A leucine in a loop of the putative cysteine protease YraA offers a hydrophobic foothold in a site that also includes valines, a glutamine and charged side chains. YraA is the target here, and the binder is a nanobody (VHH).

Target sequence: MTAAASLQGVKVAILVADLFEQAELAEPRKALEAAGAQTVVVSPKAGEVQGLNHVQPGDTFKVDLSLADANAADFDALLLPGGVVNADALRTDPKAQEFARQIDRNGKPIAVICHGGWLLVSAGLASGHTLTSWPSLQDDIKNAGGTWVDREVVEDGNWISSRKPDDIPAFNRVLVERLARVH

Starting nanobody: QVQLVETGGGLVQPGGSLRLSCTASGFTLNGIFMNWVRQAPGKGLEWLSLIYGPGLFISYADSVKGRFTISRDNAKNTLYLQMNSLQPDDTAVYFCARAAGGSLSMNPDAFAHWGQGTQVTVSS

Structure prediction before any mutation:
Amino acid sequence: MTAAASLQGVKVAILVADLFEQAELAEPRKALEAAGAQTVVVSPKAGEVQGLNHVQPGDTFKVDLSLADANAADFDALLLPGGVVNADALRTDPKAQEFARQIDRNGKPIAVICHGGWLLVSAGLASGHTLTSWPSLQDDIKNAGGTWVDREVVEDGNWISSRKPDDIPAFNRVLVERLARVH
Amino acid sequence: QVQLVETGGGLVQPGGSLRLSCTASGFTLNGIFMNWVRQAPGKGLEWLSLIYGPGLFISYADSVKGRFTISRDNAKNTLYLQMNSLQPDDTAVYFCARAAGGSLSMNPDAFAHWGQGTQVTVSS
């Protein structure tokens, strides 16, 4: 099987609200789809979500599935892009928290980058995990019972975490390899 | 149960200033986008500004950028619009508004919850 087909049949949920860091959705999606995976943009918002390139509005992205209609059992992995506003909105959404909990309970990979870890903190999932994030989340993670490390990518159990857009190549490599191992 | 009440409108001379208030009840301002919109006599709705959180994201229409400042007070659950250097073409009814789910939009047609509006008249 070629690298482009190594993830055939794998379905990945990408959970975002508005003003996510665009590269943290677009680049992992590109890598996953190049390897044969199907990606599904899941959002509490209907229609489209607005990406950000740092502080400037980027492209809009079609919402493939409403969070209200999403069933965690249908997915083989969860991708959580960052972006301060995106992560802040999701962490306060009870349906987003429960979706993350169900993915985690099912033992499926959770790939999280930048501020995306706020949702995992608010869902009560960080305790006992070693992970990385945007540096400003250190205290949140530690206070939630997690161990924060300053690394380009961290794999701990079913969690894969990275800090920022510069880490995306390493993040993508670990994510694709992990999903290929279990598929 | 969502209620928005604007106050602070009135008559002001060109070059003057006003501060509008919008008191929210039935929800907290955290985690949602709040907007100011106006409607001048005989004109359609014009989106002016939005704010998310205490200022994590703020945007302005070009027509008011540099003159108007959006802000909020969490303790009072109140949104503000400071309007400086007012001109006669700023005469309008001013509304605060949000989408049904509190999501980002700069299109007033997407807003589901509105205040009754407050009149601002700029005239010499």

Numbering runs sequentially along each chain and follows no antibody scheme. Every structure and effect described here comes from computational prediction, and none is measured.

At the start, that leucine, target Leu19, is contacted by binder Phe33 in CDR1, Phe57 in CDR2 and Leu104 in CDR3. Leu104 also meets target Asp18 and Gln50, and its backbone hydrogen bonds to target Lys45, against which binder Ser103 rests. In CDR2, Leu56 lies against target Val84, while Tyr52 lies against target Val85 and hydrogen bonds to target Asp88. Each round mutates the current lead, initially this design, and is judged against it.

Round 1. When introduced into this binder, S105P improves predicted binding to the target. Ser105 in CDR3 has no stable contact, whereas proline sits against target Asp18 and Gln50. The pose shifts, bringing binder Phe57 onto target Leu52, Val55 and Val85. In exchange, binder Tyr52 loses its hydrogen bond to target Asp88, and binder Ser103 and Leu104 stop packing against target Lys45 and Asp18, respectively. The proline ring may both supply contact surface and stiffen the loop. S105P is carried forward.

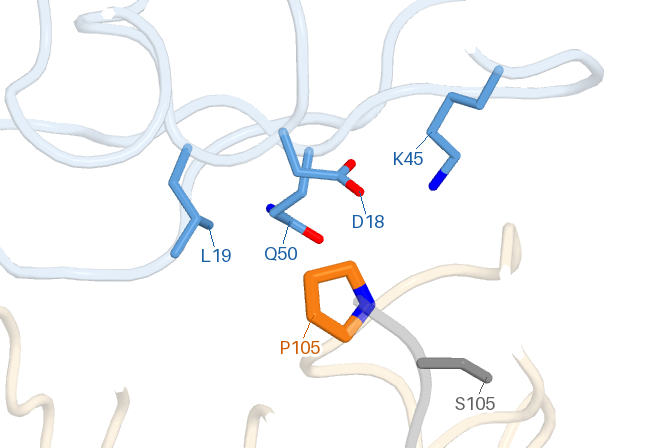
S105P beside target Asp18, Leu19, Lys45 and Gln50, with the old side chain in gray, the new one in orange and target residues in blue. Throughout, dashed lines are the polar contacts of just the one model drawn; the text goes by what most predictions agree on, which may be fewer bonds.

Round 2. With L104W introduced, the predicted affinity of the binder for the target falls. In the current lead, Leu104 lies across the target's strand residues Glu48, Val49, Gln50 and Thr60. With tryptophan there, the binder cannot be placed reliably, which suggests that the indole is too large for this surface. Leucine stays.

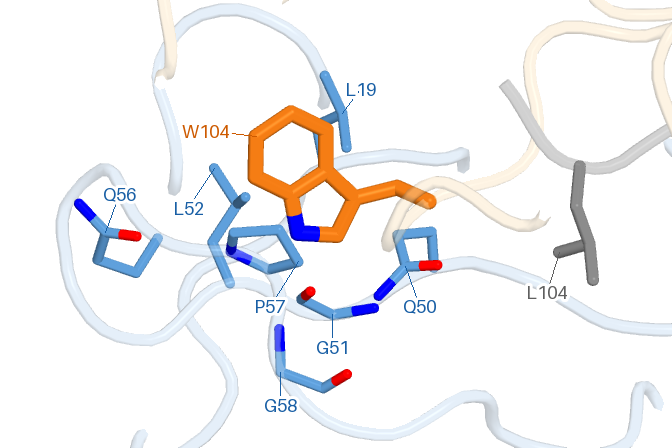
L104W, overlaid on the earlier design's pose, with target Leu19, Gln50, Leu52, Gln56 and Pro57 among the residues drawn.

Round 3. The P105A variant shows poorer predicted binding. Alanine gives up the proline's contacts with target Asp18 and Gln50, and the pose shifts again. Some starting contacts return, including the hydrogen bond from binder Tyr52 to target Asp88, but binder Phe57 leaves target Val55 and Val85, and binder Ser59 loses a hydrogen bond to the Val55 backbone. Proline therefore seems to influence how CDR2 sits as well as CDR3, and it is retained.

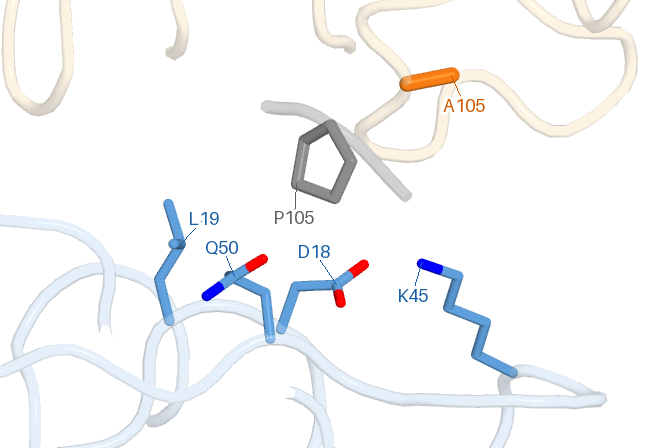
P105A with target Asp18, Leu19, Lys45 and Gln50.

Round 4. There is reason to expect that F33L makes binding to the target stronger. Phe33 in CDR1 touches target Leu19 and Val85, and the smaller leucine keeps only Leu19. The gains appear in CDR2, where Tyr52 now packs against target Asp88 and recovers its hydrogen bond to it, and Phe57 reaches target Val84. Removing the ring plausibly lets these neighbors settle onto the target's helical residues. F33L joins S105P in the current lead.

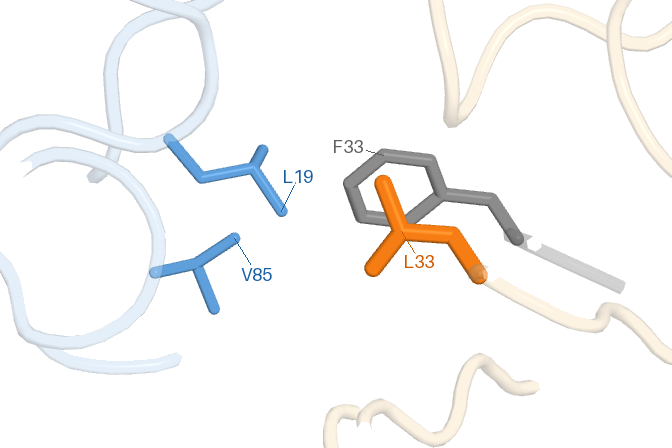
F33L with target Leu19 and Val85.

Round 5. Predicted binding of this binder to the target, given Y52L+L104Y, drops sharply. The first mutation removes the ring that lies on target Val85 and Asp88, along with the hydroxyl that can bond to the aspartate. The second puts an aromatic ring where leucine fits against the target's strands. No dependable pose emerges, and the loss cannot be divided between the two. Neither is kept.

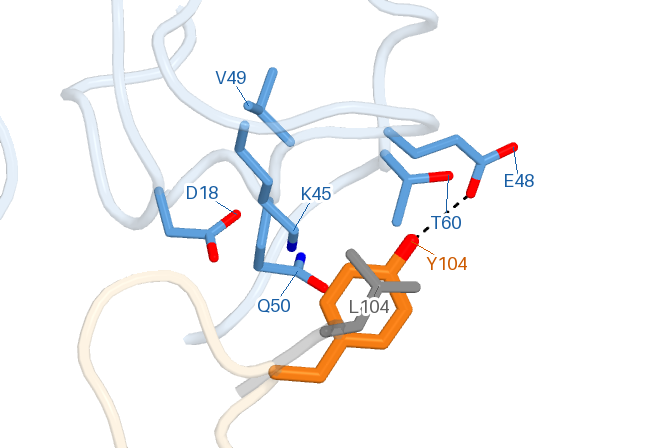
L104Y with target Asp18, Lys45, Glu48, Val49, Gln50 and Thr60.

Round 6. When introduced into this binder, S59V impairs predicted binding. Ser59 in CDR2 hydrogen bonds to the backbone of target Val55, whereas valine has no hydroxyl and only grazes that residue. The adjacent bond from the backbone of binder Tyr60 to target Gln56 also disappears. A small polar residue probably suits this spot because its partner is the target's main chain, even though the Val55 side chain is hydrophobic. Ser59 stays.

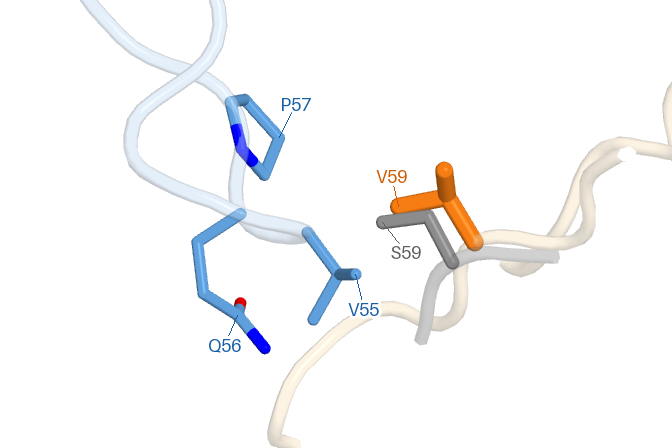
S59V with target Val55, Gln56 and Pro57.

Round 7. With F57W+L104H introduced, the computed affinity falls steeply. Binder Phe57 normally spans a hydrophobic patch formed by target Leu52, Val55, Val84 and Val85. Tryptophan may crowd that patch, and histidine brings a polar ring to the strand contact of Leu104. The variant has no trustworthy pose, so this round alone cannot separate the two explanations. The current lead is unchanged.

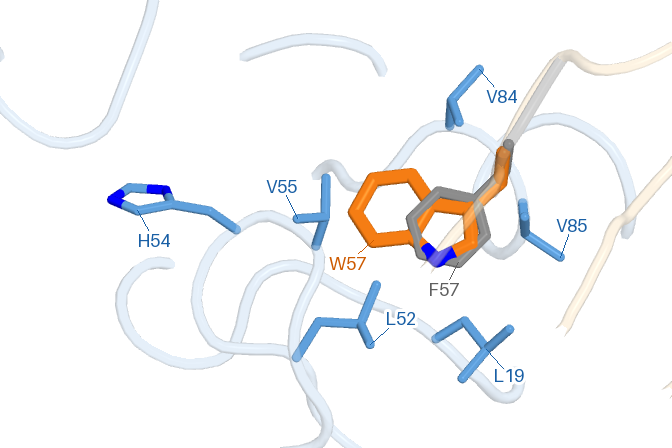
F57W, overlaid on the earlier design's pose, with target Leu19, Leu52, His54, Val55, Val84 and Val85.

Round 8. The Y52I variant shows much poorer predicted binding. Isoleucine still touches target Val85 but loses both the packing and the hydrogen bond at target Asp88. Binder Leu33 also comes off target Leu19, and binder Leu56 and Phe57 come off target Val84. Hydrophobic contact alone appears insufficient here, and the tyrosine may help hold its neighbors in place. Tyr52 is retained.

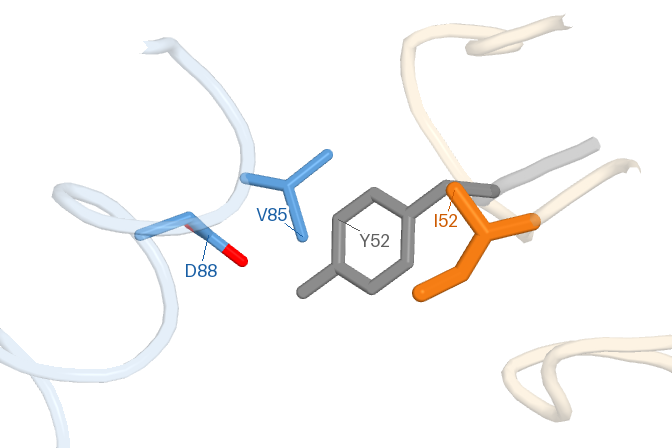
Y52I with target Val85 and Asp88.

Round 9. There is reason to expect that L33M+P105I makes binding far weaker. Both original residues touch target Leu19, and Pro105 also meets target Asp18 and Gln50. The replacements are hydrophobic too, yet the binder's position becomes uncertain. Added flexibility, in the methionine side chain or in a loop deprived of proline, is a possible cause. Both mutations are dropped.

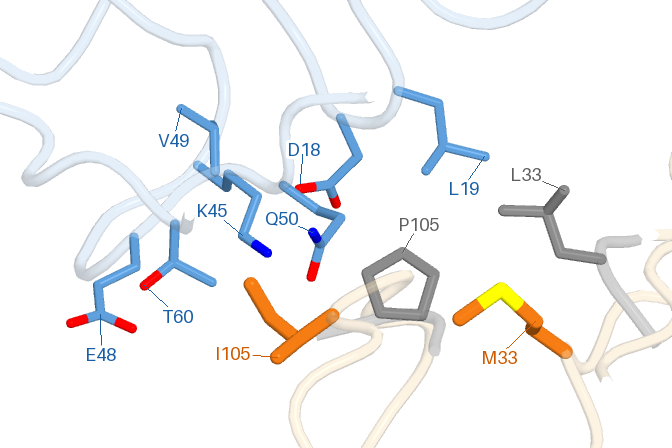
L33M+P105I with target Asp18, Leu19, Lys45, Glu48, Val49, Gln50 and Thr60.

Round 10. Modelled binding to the target, given L104H, drops sharply. Leucine's fit against target Glu48, Val49, Gln50 and Thr60 gives way to a complex with no reliable pose. This mutation could thus account for the result of round 7 by itself, leaving the effect of F57W unknown. Although those target residues are mostly polar, their carbon atoms seem to suit a branched aliphatic side chain better than a flat ring. Leu104 stays.

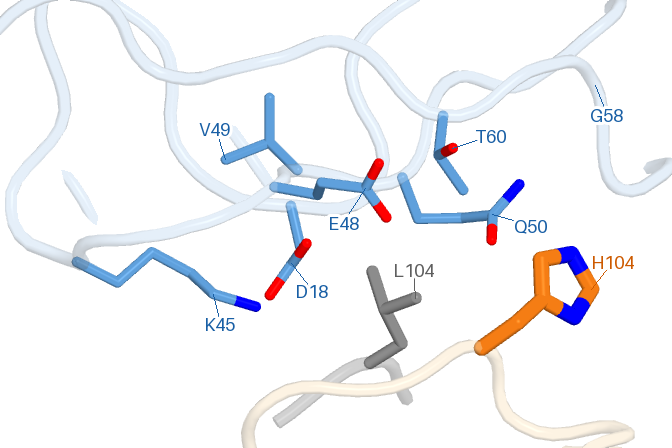
L104H, overlaid on the earlier design's pose, with target Lys45, Glu48, Val49, Gln50 and Thr60 among the residues drawn.

Round 11. When introduced into this binder, L50F severely impairs predicted binding. Leu50 in CDR2 only brushes target Leu19. Phenylalanine makes fuller contact with it, but binder Leu33 loses its own. The ring may displace a better-placed neighbor, although that exchange hardly explains so large a loss. The mutation is not kept.

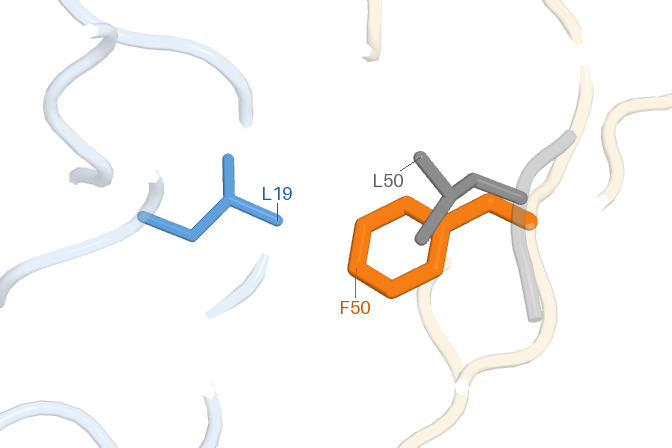
L50F with target Leu19.

Round 12. With Y52H introduced, the predicted affinity falls a long way. Tyrosine covers target Val85 and bonds to target Asp88, while the histidine variant cannot be positioned with confidence. Histidine is aromatic and can donate a hydrogen bond, but it is shorter and may be unable to serve both target residues at once. The current lead keeps Tyr52.

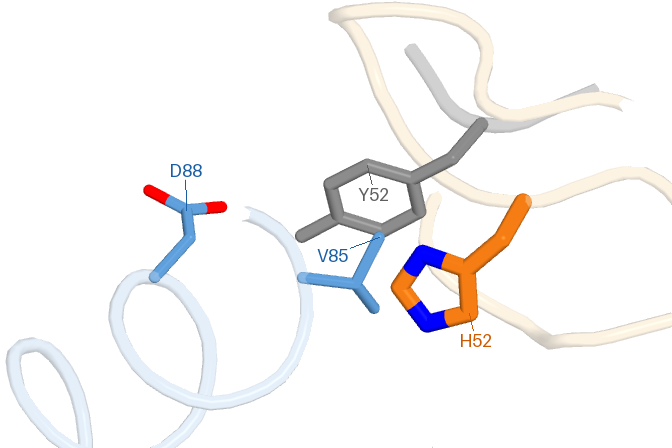
Y52H with target Val85 and Asp88.

Round 13. The F57M+P105R variant shows far poorer computed binding. A flexible chain replaces the ring on the target's leucine and valine patch, and a long cation replaces the compact proline beside target Asp18, Leu19 and Gln50. Arginine might in principle pair with Asp18, but no credible pose supports that. Either mutation could be responsible, and neither is carried forward.

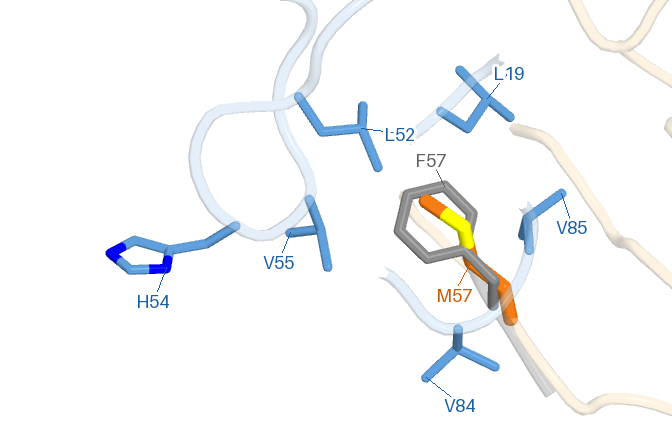
F57M with target Leu19, Leu52, His54, Val55, Val84 and Val85.

Round 14. There is reason to expect that G53K+G102N makes binding stronger. Gly53 in CDR2 has no lasting contact, whereas lysine forms a salt bridge with target Asp88, which binder Leu56 now touches as well. In CDR3, Asn102 keeps the glycine's backbone hydrogen bond to target Lys45, packs against target Lys45 and Ala46, and bonds to the Ala46 backbone. Both mutations add polar contacts where there was no side chain, so this round credits neither individually. Both enter the current lead.

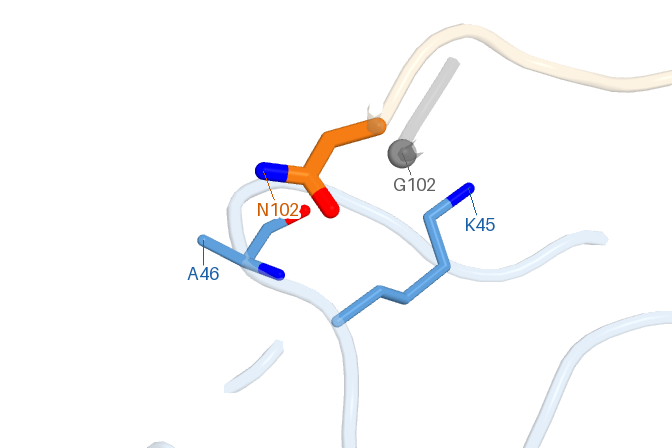
G102N with target Lys45 and Ala46.

Round 15. Predicted binding, given L56I+M106F, drops. In CDR2, Ile56 keeps the leucine's contact with target Val84 but loses target Asp88. In CDR3, Phe106 keeps the methionine's contacts with target Leu19, Leu52 and Pro57 and adds target Gln50, while the binder's framework Trp47 parts from Pro57. The altered branching at 56 or the rigid bulk at 106 could be the cause. The pair is set aside.

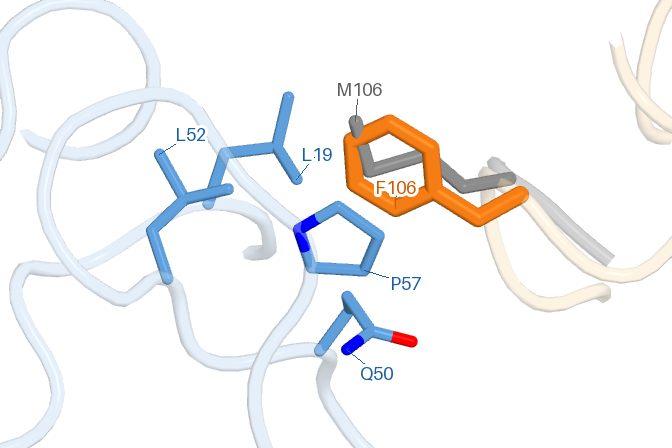
M106F with target Leu19, Gln50, Leu52 and Pro57.

Round 16. When introduced into this binder, F111Y impairs modelled binding. Neither residue at this CDR3 position makes a consistent contact with the target, so the contacts do not explain the result. Phe111 stays.

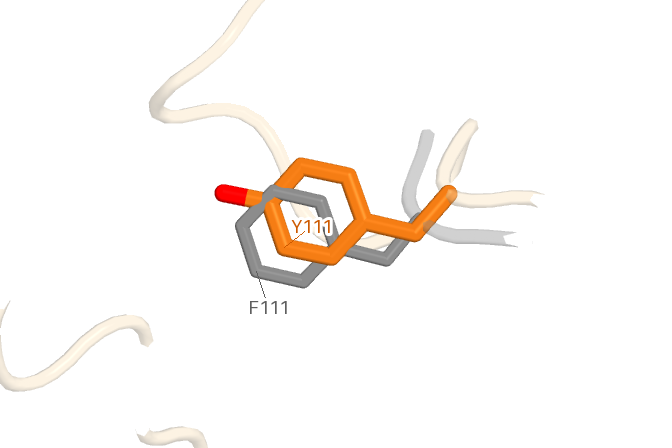
F111Y, with no target residue near enough to be drawn.

Round 17. With K53G introduced, the predicted affinity falls. Restoring glycine removes the salt bridge to target Asp88 while leaving binder Asn102 in place. This isolates a contribution from the lysine, most likely through charge pairing, but does not establish how much Asn102 adds. Lys53 is retained.

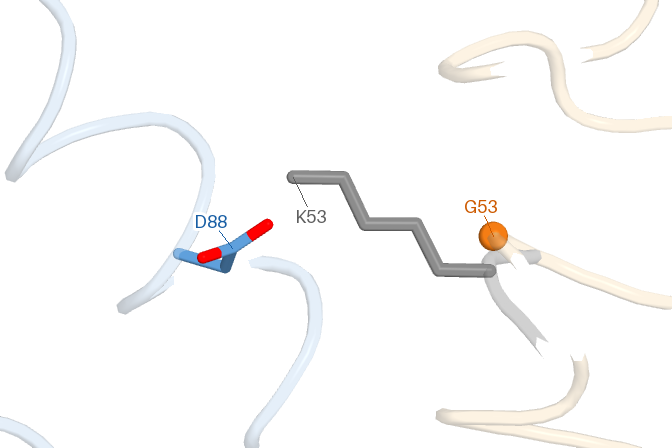
K53G with target Asp88.

Round 18. The F57E+N102M variant shows much poorer predicted binding. Glutamate puts a charge where phenylalanine covers target Leu52, Val55, Val84 and Val85, and methionine lacks the amide suited to bonding with the backbone of target Ala46. No reliable pose results. Burying a carboxylate among hydrophobic residues is probably costly, but neither mutation is tested alone, and neither is kept.

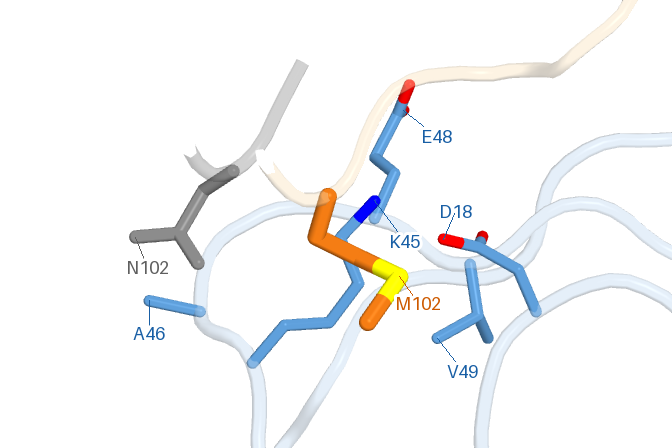
N102M, overlaid on the earlier design's pose, with target Asp18, Lys45, Ala46, Glu48 and Val49.

The best design overall is the lead from round 14, which carries F33L+G53K+G102N+S105P. It is predicted to bind far better than the starting nanobody, and its interface is modelled with confidence.

Final nanobody: QVQLVETGGGLVQPGGSLRLSCTASGFTLNGILMNWVRQAPGKGLEWLSLIYKPGLFISYADSVKGRFTISRDNAKNTLYLQMNSLQPDDTAVYFCARAAGNSLPMNPDAFAHWGQGTQVTVSS

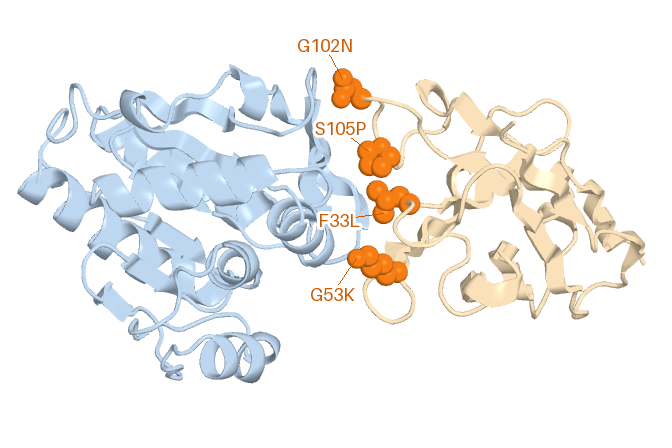
The whole final complex, with the target in pale blue, the binder in pale orange and the side chains that differ from the start as orange spheres.

Against YraA, the predictions favor closely fitted hydrophobic side chains supported by specific polar contacts. In CDR2, they favor Phe57 over the target's Leu52, Val55, Val84 and Val85 patch, with binder Leu56 alongside. Target Asp88 is best served by a hydrogen bond from binder Tyr52 and a salt bridge from binder Lys53, and the backbone of target Val55 by the small hydroxyl side chain of binder Ser59.

In CDR3, the favored residues are an aliphatic Leu104 on the target's strands and a rigid Pro105 against target Asp18, Leu19 and Gln50. Binder Met106 and, in CDR1, Leu33 complete the cover of target Leu19. Binder Asn102 makes plausible contacts with target Lys45 and Ala46, though its separate value is unresolved, and binder positions 56, 57 and 106 are likewise varied only in pairs.

The predictions disfavor aromatic rings at binder positions 33, 50 and 104, shorter replacements for Tyr52, and loss of the proline at 105, the hydroxyl at 59 or the lysine at 53. They also prefer phenylalanine to tyrosine at 111, for no visible reason. Extra bulk is best avoided where it wins one contact at the expense of a neighbor's.